Q: How does a small protein grip a helical surface where oily side chains lie among charged ones? It has to cover the first kind without leaving the second short of water or partners. The target here is the epoxyqueuosine reductase QueH from Candidatus Glassbacteria, and the starting design is a 64-residue minibinder.

Target: MKHLLLHSCCAPCSPYVIRKLAEEYRVTVFFYNPNIHGPAEYELRLTEIRRLCAALGVELIEGGYDPDRYFARVGPLAFSGEGGERCSECFRLRLEEACQVARQIGASVVATTLSVSPHKKTRQINSQGRSAAGKYEGLAFLEADFKKKEGYRISCELSREYGFYRQNYCGCIFSKAESERRDNTDPAPPRG

Starting binder: QYEIEITKEEYEEMFKRYLEARNNKDDPDFSPKDYEDLRELMIRFAAEFQRDDNDSDSVRVKIR

The two are predicted to dock like this:
Amino acid sequence: MKHLLLHSCCAPCSPYVIRKLAEEYRVTVFFYNPNIHGPAEYELRLTEIRRLCAALGVELIEGGYDPDRYFARVGPLAFSGEGGERCSECFRLRLEEACQVARQIGASVVATTLSVSPHKKTRQINSQGRSAAGKYEGLAFLEADFKKKEGYRISCELSREYGFYRQNYCGCIFSKAESERRDNTDPAPPRG
Amino acid sequence: QYEIEITKEEYEEMFKRYLEARNNKDDPDFSPKDYEDLRELMIRFAAEFQRDDNDSDSVRVKIR
């Protein structure tokens, strides 16, 4: 099987994608989400992906907590709304690192759980993944929309089975501020 | 504690100072704590701009 590096944005988005990809690939999970603001929130989310990967017997690579790199990249985009240029740059930062790590470990394919959430634009994610992988000869980005049809529902069911922390924002301070403005009574899928 | 008001233009200038400090960590006057404090302050301003429904030119942040 080809070796695939799966960038995981969060534990709730991951079990369905891991299961689906493991049918065709040797999967290594990569947790790199420098957008997560605050060490407590970071450790909570990291502990959940560790628990999931241990339960599934899947290799996990931890990309480290790096809020400085995140803010240097997205700070000029503070006025952008959620889903705009700031989020596109955030995806770029994460997917560029995923592609670099994939090269380092000899993986030939990169994918991401970012597209499981209906709140994230698949076109933005795929554009950034394609561009990041294109820097490396022999590396492909798997352009998939894991949220379509049954993917979103299955992700919600598995998240409940594992008892994951219910995330109502992607983890960044900008998304948190917007979440606090919204009426959050609507049951939303995981955001990573 | 008191409040500071900052405009979008002032935020952008502060961000340039942040990047300059980040690129000059070898400066004898570099303070890791001052740098981290600047980043956290900038993050607070940025979050307040995101909370602003009126797209105002300025926001207020409480300082301890």

A: Each mutant is compared with the parent sequence, meaning the best design up to that point. All structures and binding effects described here are computed, and none is measured.

Q: What does Y18W do in the binder's first helix?

A: Y18 hydrogen-bonds to the side chain and backbone of target D68 and rests on F71 and A72. The mutant is favored by the calculation and becomes the parent sequence. W18 gives up those hydrogen bonds and lies against D68, F71 and A72, so the broader ring probably repays the loss by covering more surface.

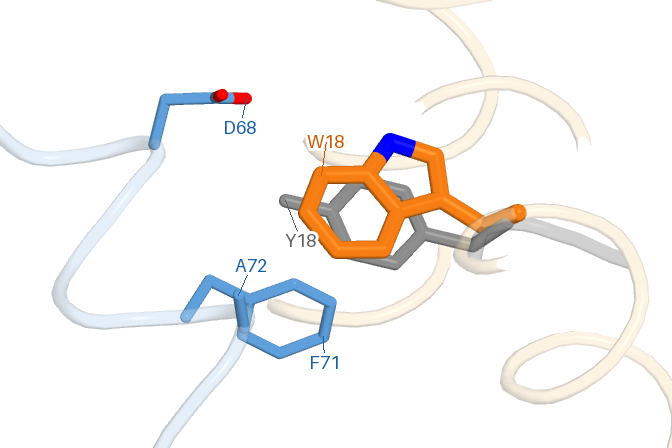
Y18W with target D68, F71 and A72, showing the old side chain in gray, the new one in orange and target residues in blue. In every panel, a dashed line is a polar contact in that particular model; only those that persist from model to model count as bonds in the text.

Q: And W18P at the same position?

A: W18 covers target D68, F71 and A72. Proline ranks far worse, and no reliable bound arrangement emerges. It removes the ring and lacks the backbone NH that a helix uses, and both changes probably hurt.

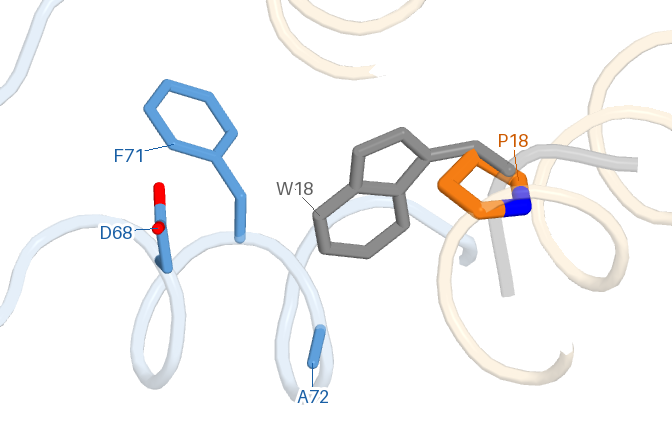
W18P with target D68, F71 and A72.

Q: What about R22Y+I63V?

A: R22, in the first helix, forms a salt bridge with target D68 and touches A72, while I63, on a strand, has no steady target contact. The pair scores below the parent sequence. Y22 meets D68 and A72 without a charge, and V63 stays off the target. Binder R39 and Q50 gain contacts, but the bridges from binder K25 to D68 and binder D53 to target R181 disappear. Lost charge pairing is a plausible cause.

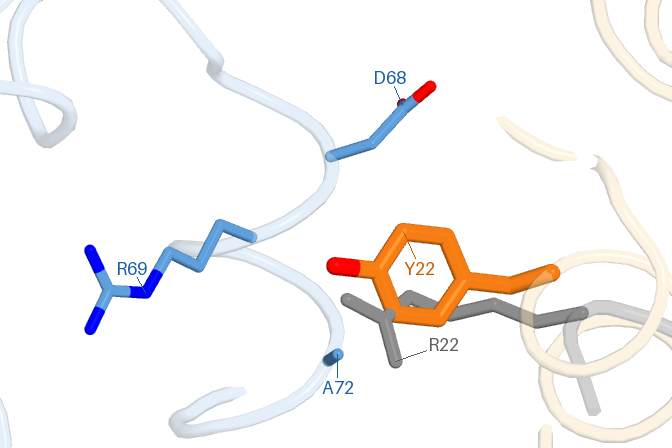
R22Y with target D68, R69 and A72.

Q: How does A47W fare in the second helix?

A: A47 sits against target I173. Tryptophan underperforms in silico. It contacts target A177 instead, while binder R22 and R51 lose their salt bridges and binder I43 leaves target H37. The ring may be too bulky to fit without shifting the binder.

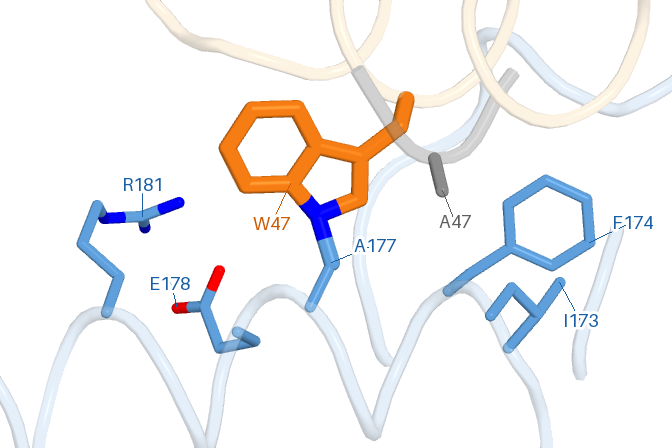
A47W with target I173, F174, A177, E178 and R181.

Q: What happens with R39P+Q50L+R51L, all in that helix?

A: R39 pairs with target D68 and touches F71. Q50 rests on target F174 and makes hydrogen bonds with A78 and R181, and R51 touches target A177 and pairs with E180. The mutant is strongly disfavored by the calculation. P39 keeps only F71, L50 moves to target F79, and L51 lies against R181. Lost salt bridges and a proline within a helix could both contribute, so no single mutation can be blamed.

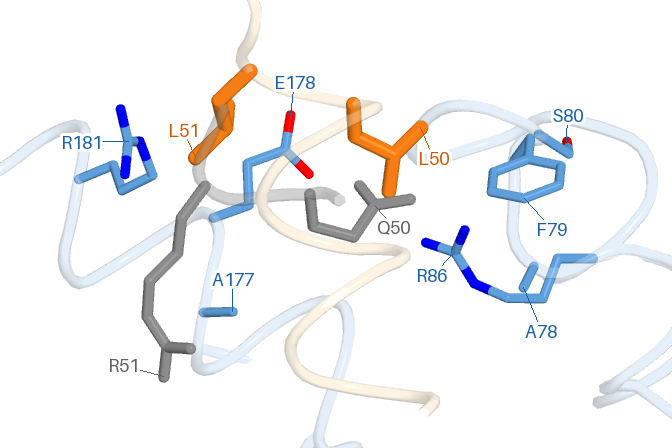
Q50L+R51L with target A78, F79, S80, R86, A177, E178 and R181.

Q: And L19F+R22L+E40R?

A: In the first helix, L19 grazes target A72, while R22 touches it and pairs with D68. In the second, E40 brushes target H37. This combination scores far below the parent sequence. F19 settles on A72, but L22 hardly reaches D68 or A72, and R40 has no steady partner. The missing salt bridge may matter, though the contacts do not explain so large a drop.

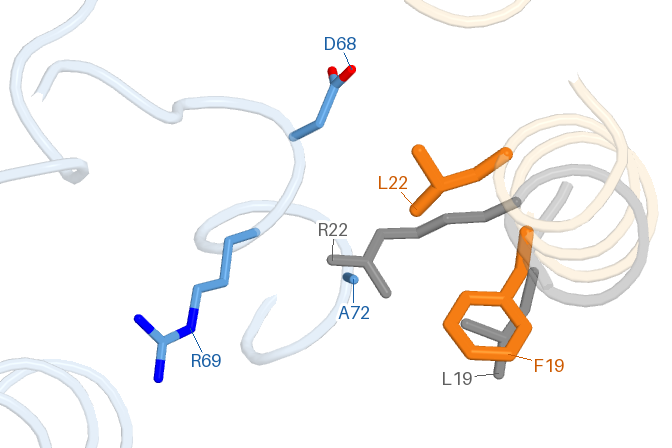
L19F+R22L with target D68, R69 and A72.

Q: What does R22Y do alone?

A: R22 again starts out paired with target D68 and touching A72. The mutation is predicted to destabilize the complex. Y22 keeps both neighbors but cannot form the salt bridge, and binder K25 and Y35 also lose their polar links to D68. The earlier decline therefore does not require I63V, and positive charge seems useful here.

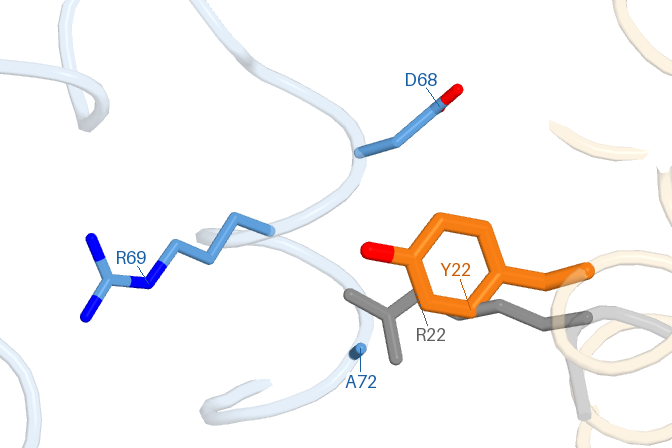
R22Y with target D68, R69 and A72.

Q: What about K25Y, in the loop after the first helix?

A: K25 also forms a salt bridge with target D68. The mutant ranks worse. Y25 finds no lasting contact, and binder R22 loses its bridge too, which suggests that the groups around this aspartate depend on one another.

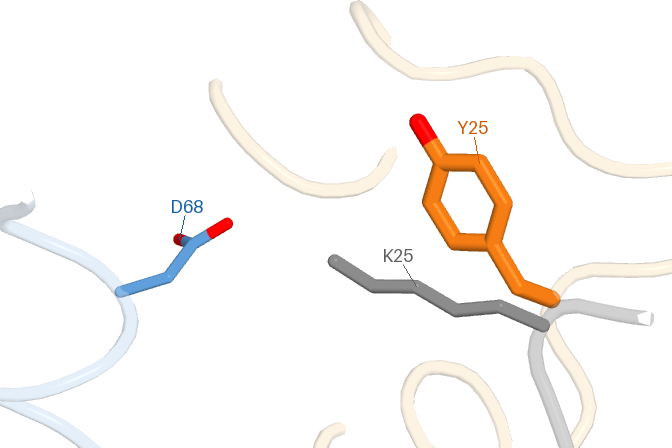
K25Y with target D68.

Q: How does the second helix take A46S?

A: A46 lies against target F174. Serine scores about level with the parent sequence, which keeps alanine. S46 makes the same contact, presumably because it is nearly as small.

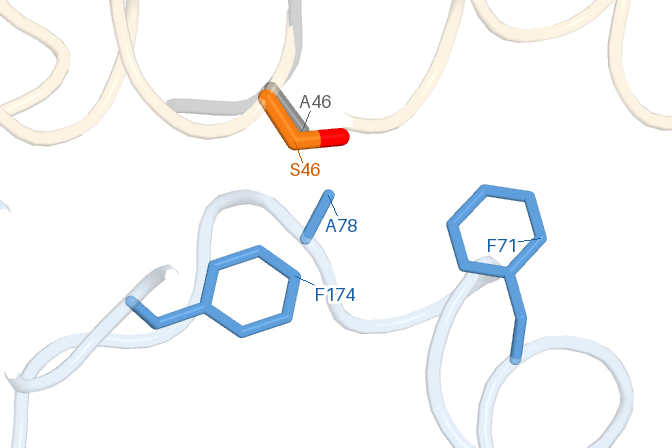
A46S with target F71, A78 and F174.

Q: And E40D+I43Y in the same helix?

A: E40 just reaches target H37, and I43 nestles among target H37, F71 and I173. The pair is disfavored by the calculation. D40 has no steady contact, while Y43 keeps the isoleucine's neighbors. Elsewhere, binder R22 loses its bridge, binder Q50 trades target F174 for a hydrogen bond to the S80 backbone, and binder R51 leaves target A177 and nears the like-charged R181. The larger, rigid ring may displace the helix, but its effect is not isolated.

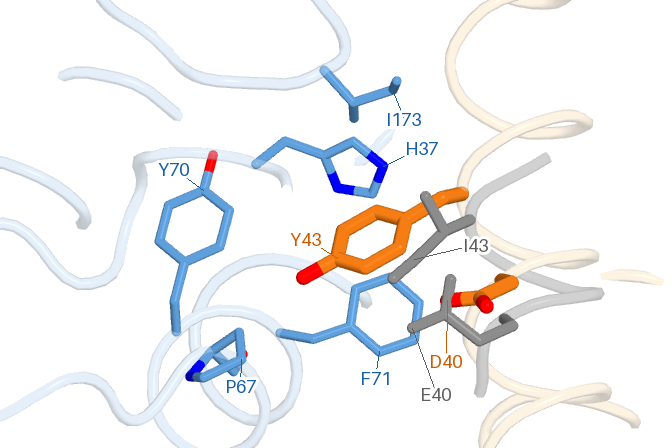
E40D+I43Y with target H37, P67, Y70, F71 and I173.

Q: What comes of Y35P+Q50L?

A: Y35, in the second helix, touches and hydrogen-bonds to target D68, and Q50 contacts target A78, F174 and R181. The mutant underperforms badly in silico, and its placement on the target is uncertain. Helix disruption by proline is a reasonable suspicion, although Q50L changes at the same time.

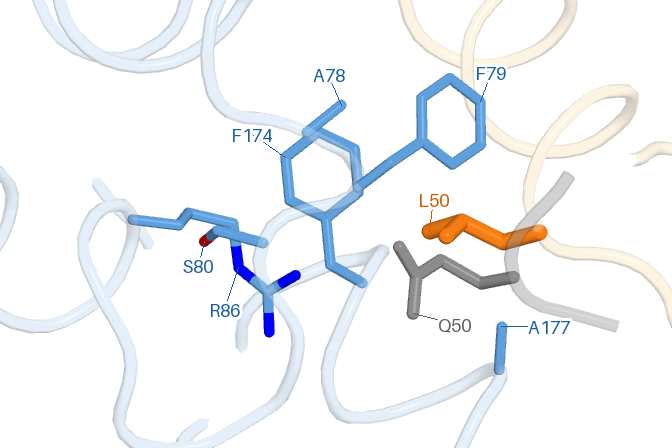
Q50L with target A78, F79, S80, R86, F174 and A177.

Q: What about Y11S+F15V+R39L?

A: In the first helix, Y11 hydrogen-bonds to the backbone of target G75 and touches A78 and F79, while F15 covers target F71, A72, G75 and P76. R39 pairs with target D68 and touches F71. The mutant ranks far worse, with no dependable docked structure. Removing two rings and a charge together probably strips away too much of the interface.

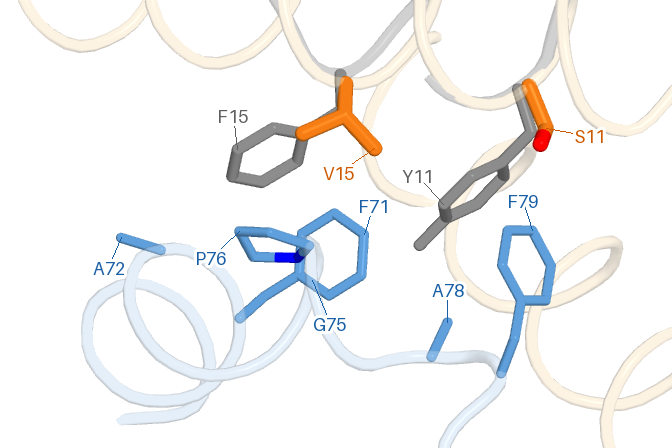
Y11S+F15V laid onto the earlier design's pose, with target F71, A72, G75, P76, A78 and F79.

Q: What does D53G do in the loop after the second helix?

A: D53 lies against target R181 and forms a salt bridge with it. Glycine is predicted to stabilize the complex and is carried forward. G53 only skims R181, but binder Q50 now touches and hydrogen-bonds to target E178, and binder N54 bonds to the backbone of target F79. A more flexible loop may allow contacts that outweigh the bridge.

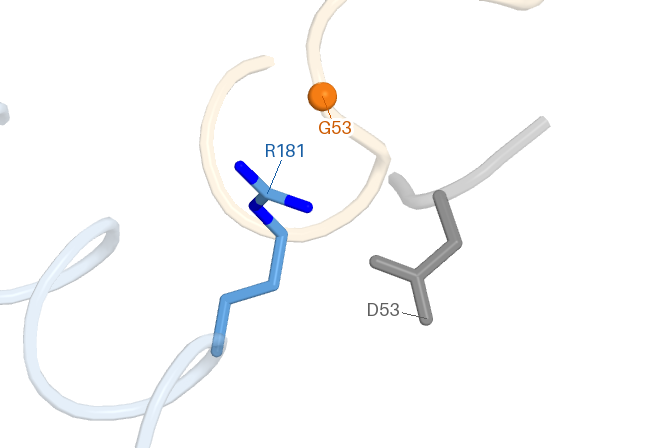
D53G with target R181, the old binder laid onto the new pose.

Q: How does R22W+I43L+Q50F compare with that parent sequence?

A: R22 pairs with target D68 and touches A72, I43 meets target H37, F71 and I173, and Q50 contacts target F174, A177 and E178. The mutant scores below it. W22 keeps its neighbors without the salt bridge, L43 swaps H37 for F174, and F50 spreads over target A78, F79, S80, G81, R86 and F174. Binder K25 also loses D68, so the added packing may fail to cover the cost in charge pairing.

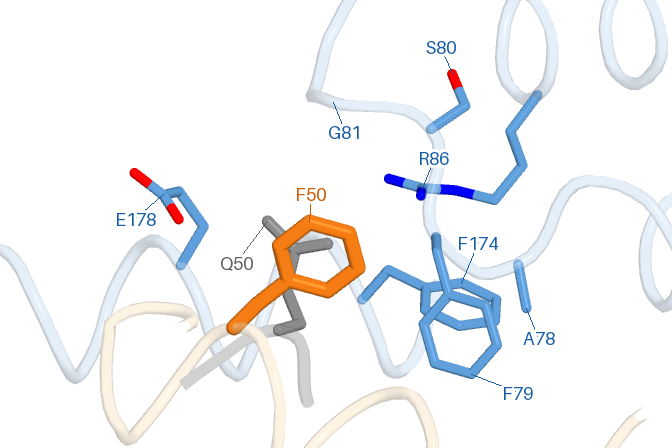
Q50F with target A78, F79, S80, G81, R86, F174 and E178.

Q: And E12Y+I43M+Q50L?

A: E12, in the first helix, grazes target F79, and I43 and Q50 have the contacts just described. This mutant outperforms the parent sequence in silico and replaces it. Y12 lies on target P76 and F79, M43 adds target Y70 and F174 to the isoleucine's partners, and L50 touches F79, F174 and E178. Binder E40 also gains a hydrogen bond to target H37. Fuller coverage of the nonpolar surface is the likely benefit, with credit going to the set. Q50L also appears in two much poorer mutants, but both contain a new proline.

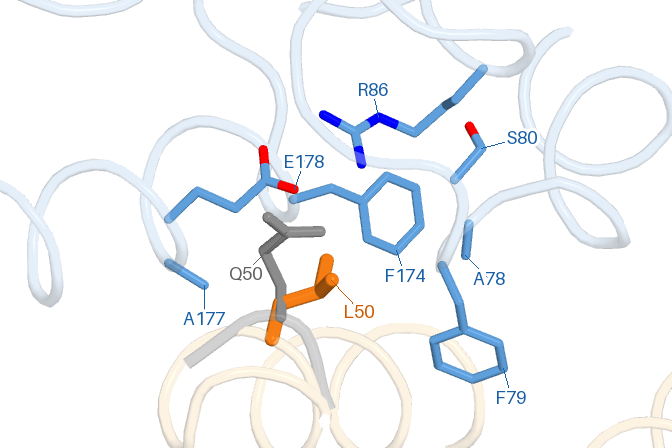
Q50L with target A78, F79, S80, R86, F174, A177 and E178.

Q: What happens with F15Y+A46D+R51E?

A: F15 covers target F71, A72, G75 and P76, A46 sits against target F79 and F174, and R51 touches target A177 and pairs with E180. The combination is predicted to destabilize the complex severely, and no trustworthy binding geometry results. Plausibly, D46 puts a charge against aromatic rings and E51 repels E180.

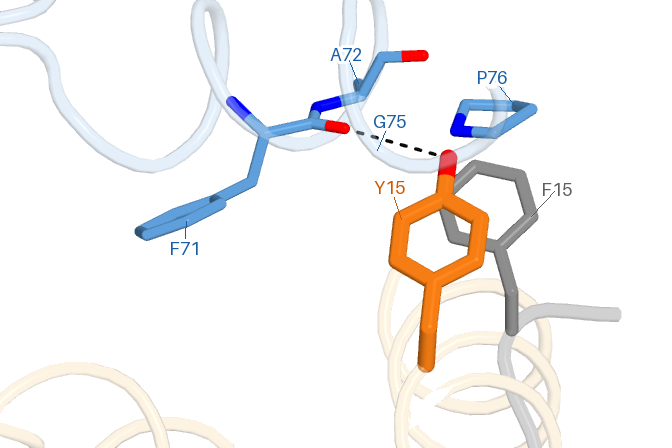
F15Y with target F71, A72, G75 and P76.

Q: And F15Y by itself?

A: F15 starts on that same patch. Tyrosine ranks about the same, so phenylalanine stays. Y15 keeps target F71, G75 and P76 and hydrogen-bonds to the A72 backbone, while binder W18 and R39 lose contacts with target D68. These changes may cancel, and the result points to A46D, R51E or both in the preceding drop.

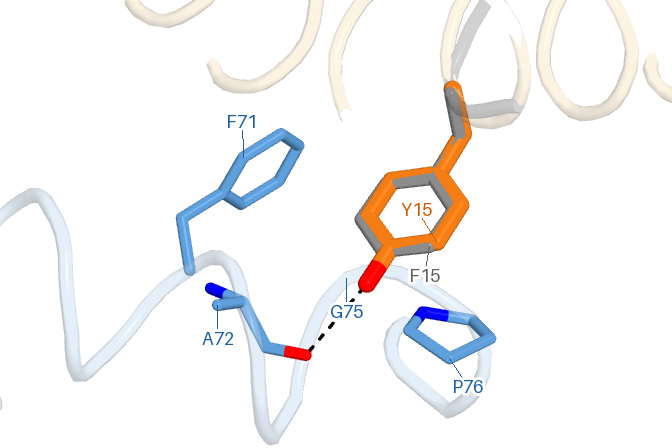
F15Y with target F71, A72, G75 and P76.

Q: What about M42L+F45I in the second helix?

A: M42 touches target F71, and F45 has no steady target contact. The pair scores above the parent sequence and is kept. L42 still touches F71 and I45 stays off the target, so the contacts do not explain the gain. Better packing within the binder is one possibility.

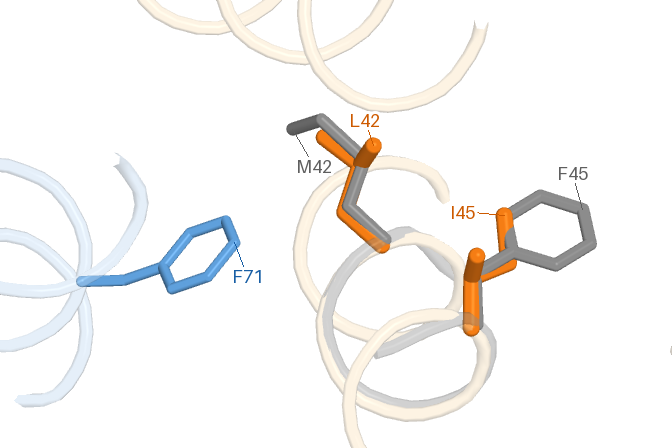
M42L+F45I with target F71.

Q: Which design comes out best overall?

A: The one carrying E12Y+Y18W+M42L+I43M+F45I+Q50L+D53G. It ranks far better than the starting design, and its interface is predicted with confidence.

Final binder: QYEIEITKEEYYEMFKRWLEARNNKDDPDFSPKDYEDLRELLMRIAAEFLRDGNDSDSVRVKIR

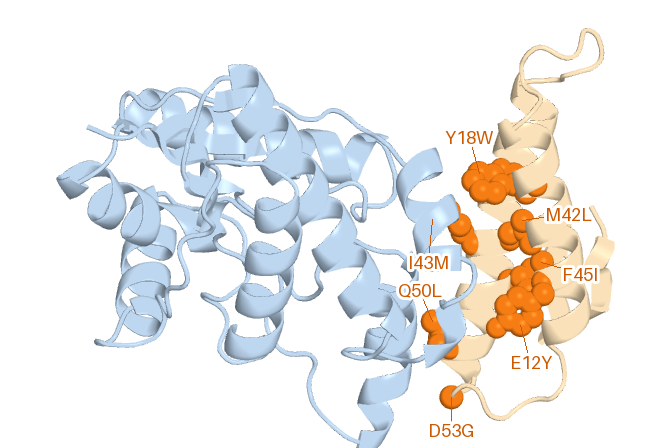
The final complex, with the target in pale blue, the binder in pale orange and side chains that differ from the start as orange spheres.

Q: What does this target want from a binder?

A: The predictions favor a broad nonpolar face with charged partners at its edges. On the binder's first helix, aromatic residues at 11, 12, 15 and 18 cover the target from F71 to F79, with tryptophan preferred at 18 and either phenylalanine or tyrosine at 15. On the second, L42, M43, F49 and L50 supply hydrophobic contact with target F71, F79, I173 and F174, alongside small residues at 46 and 47. In the following loop, glycine is preferred to aspartate at 53.

At the edges, they favor binder K25, Y35 and R39 around target D68, and binder R51 opposite target E180. Arginine is also preferred at binder position 22, although the final model shows it only against target A72. The changes to avoid, according to the predictions, are proline in either helix, a bulky ring at 47 and loss of positive charge near D68. Evidence from combined mutations also argues against shrinking the rings at 11 and 15 or placing acids at 46 and 51.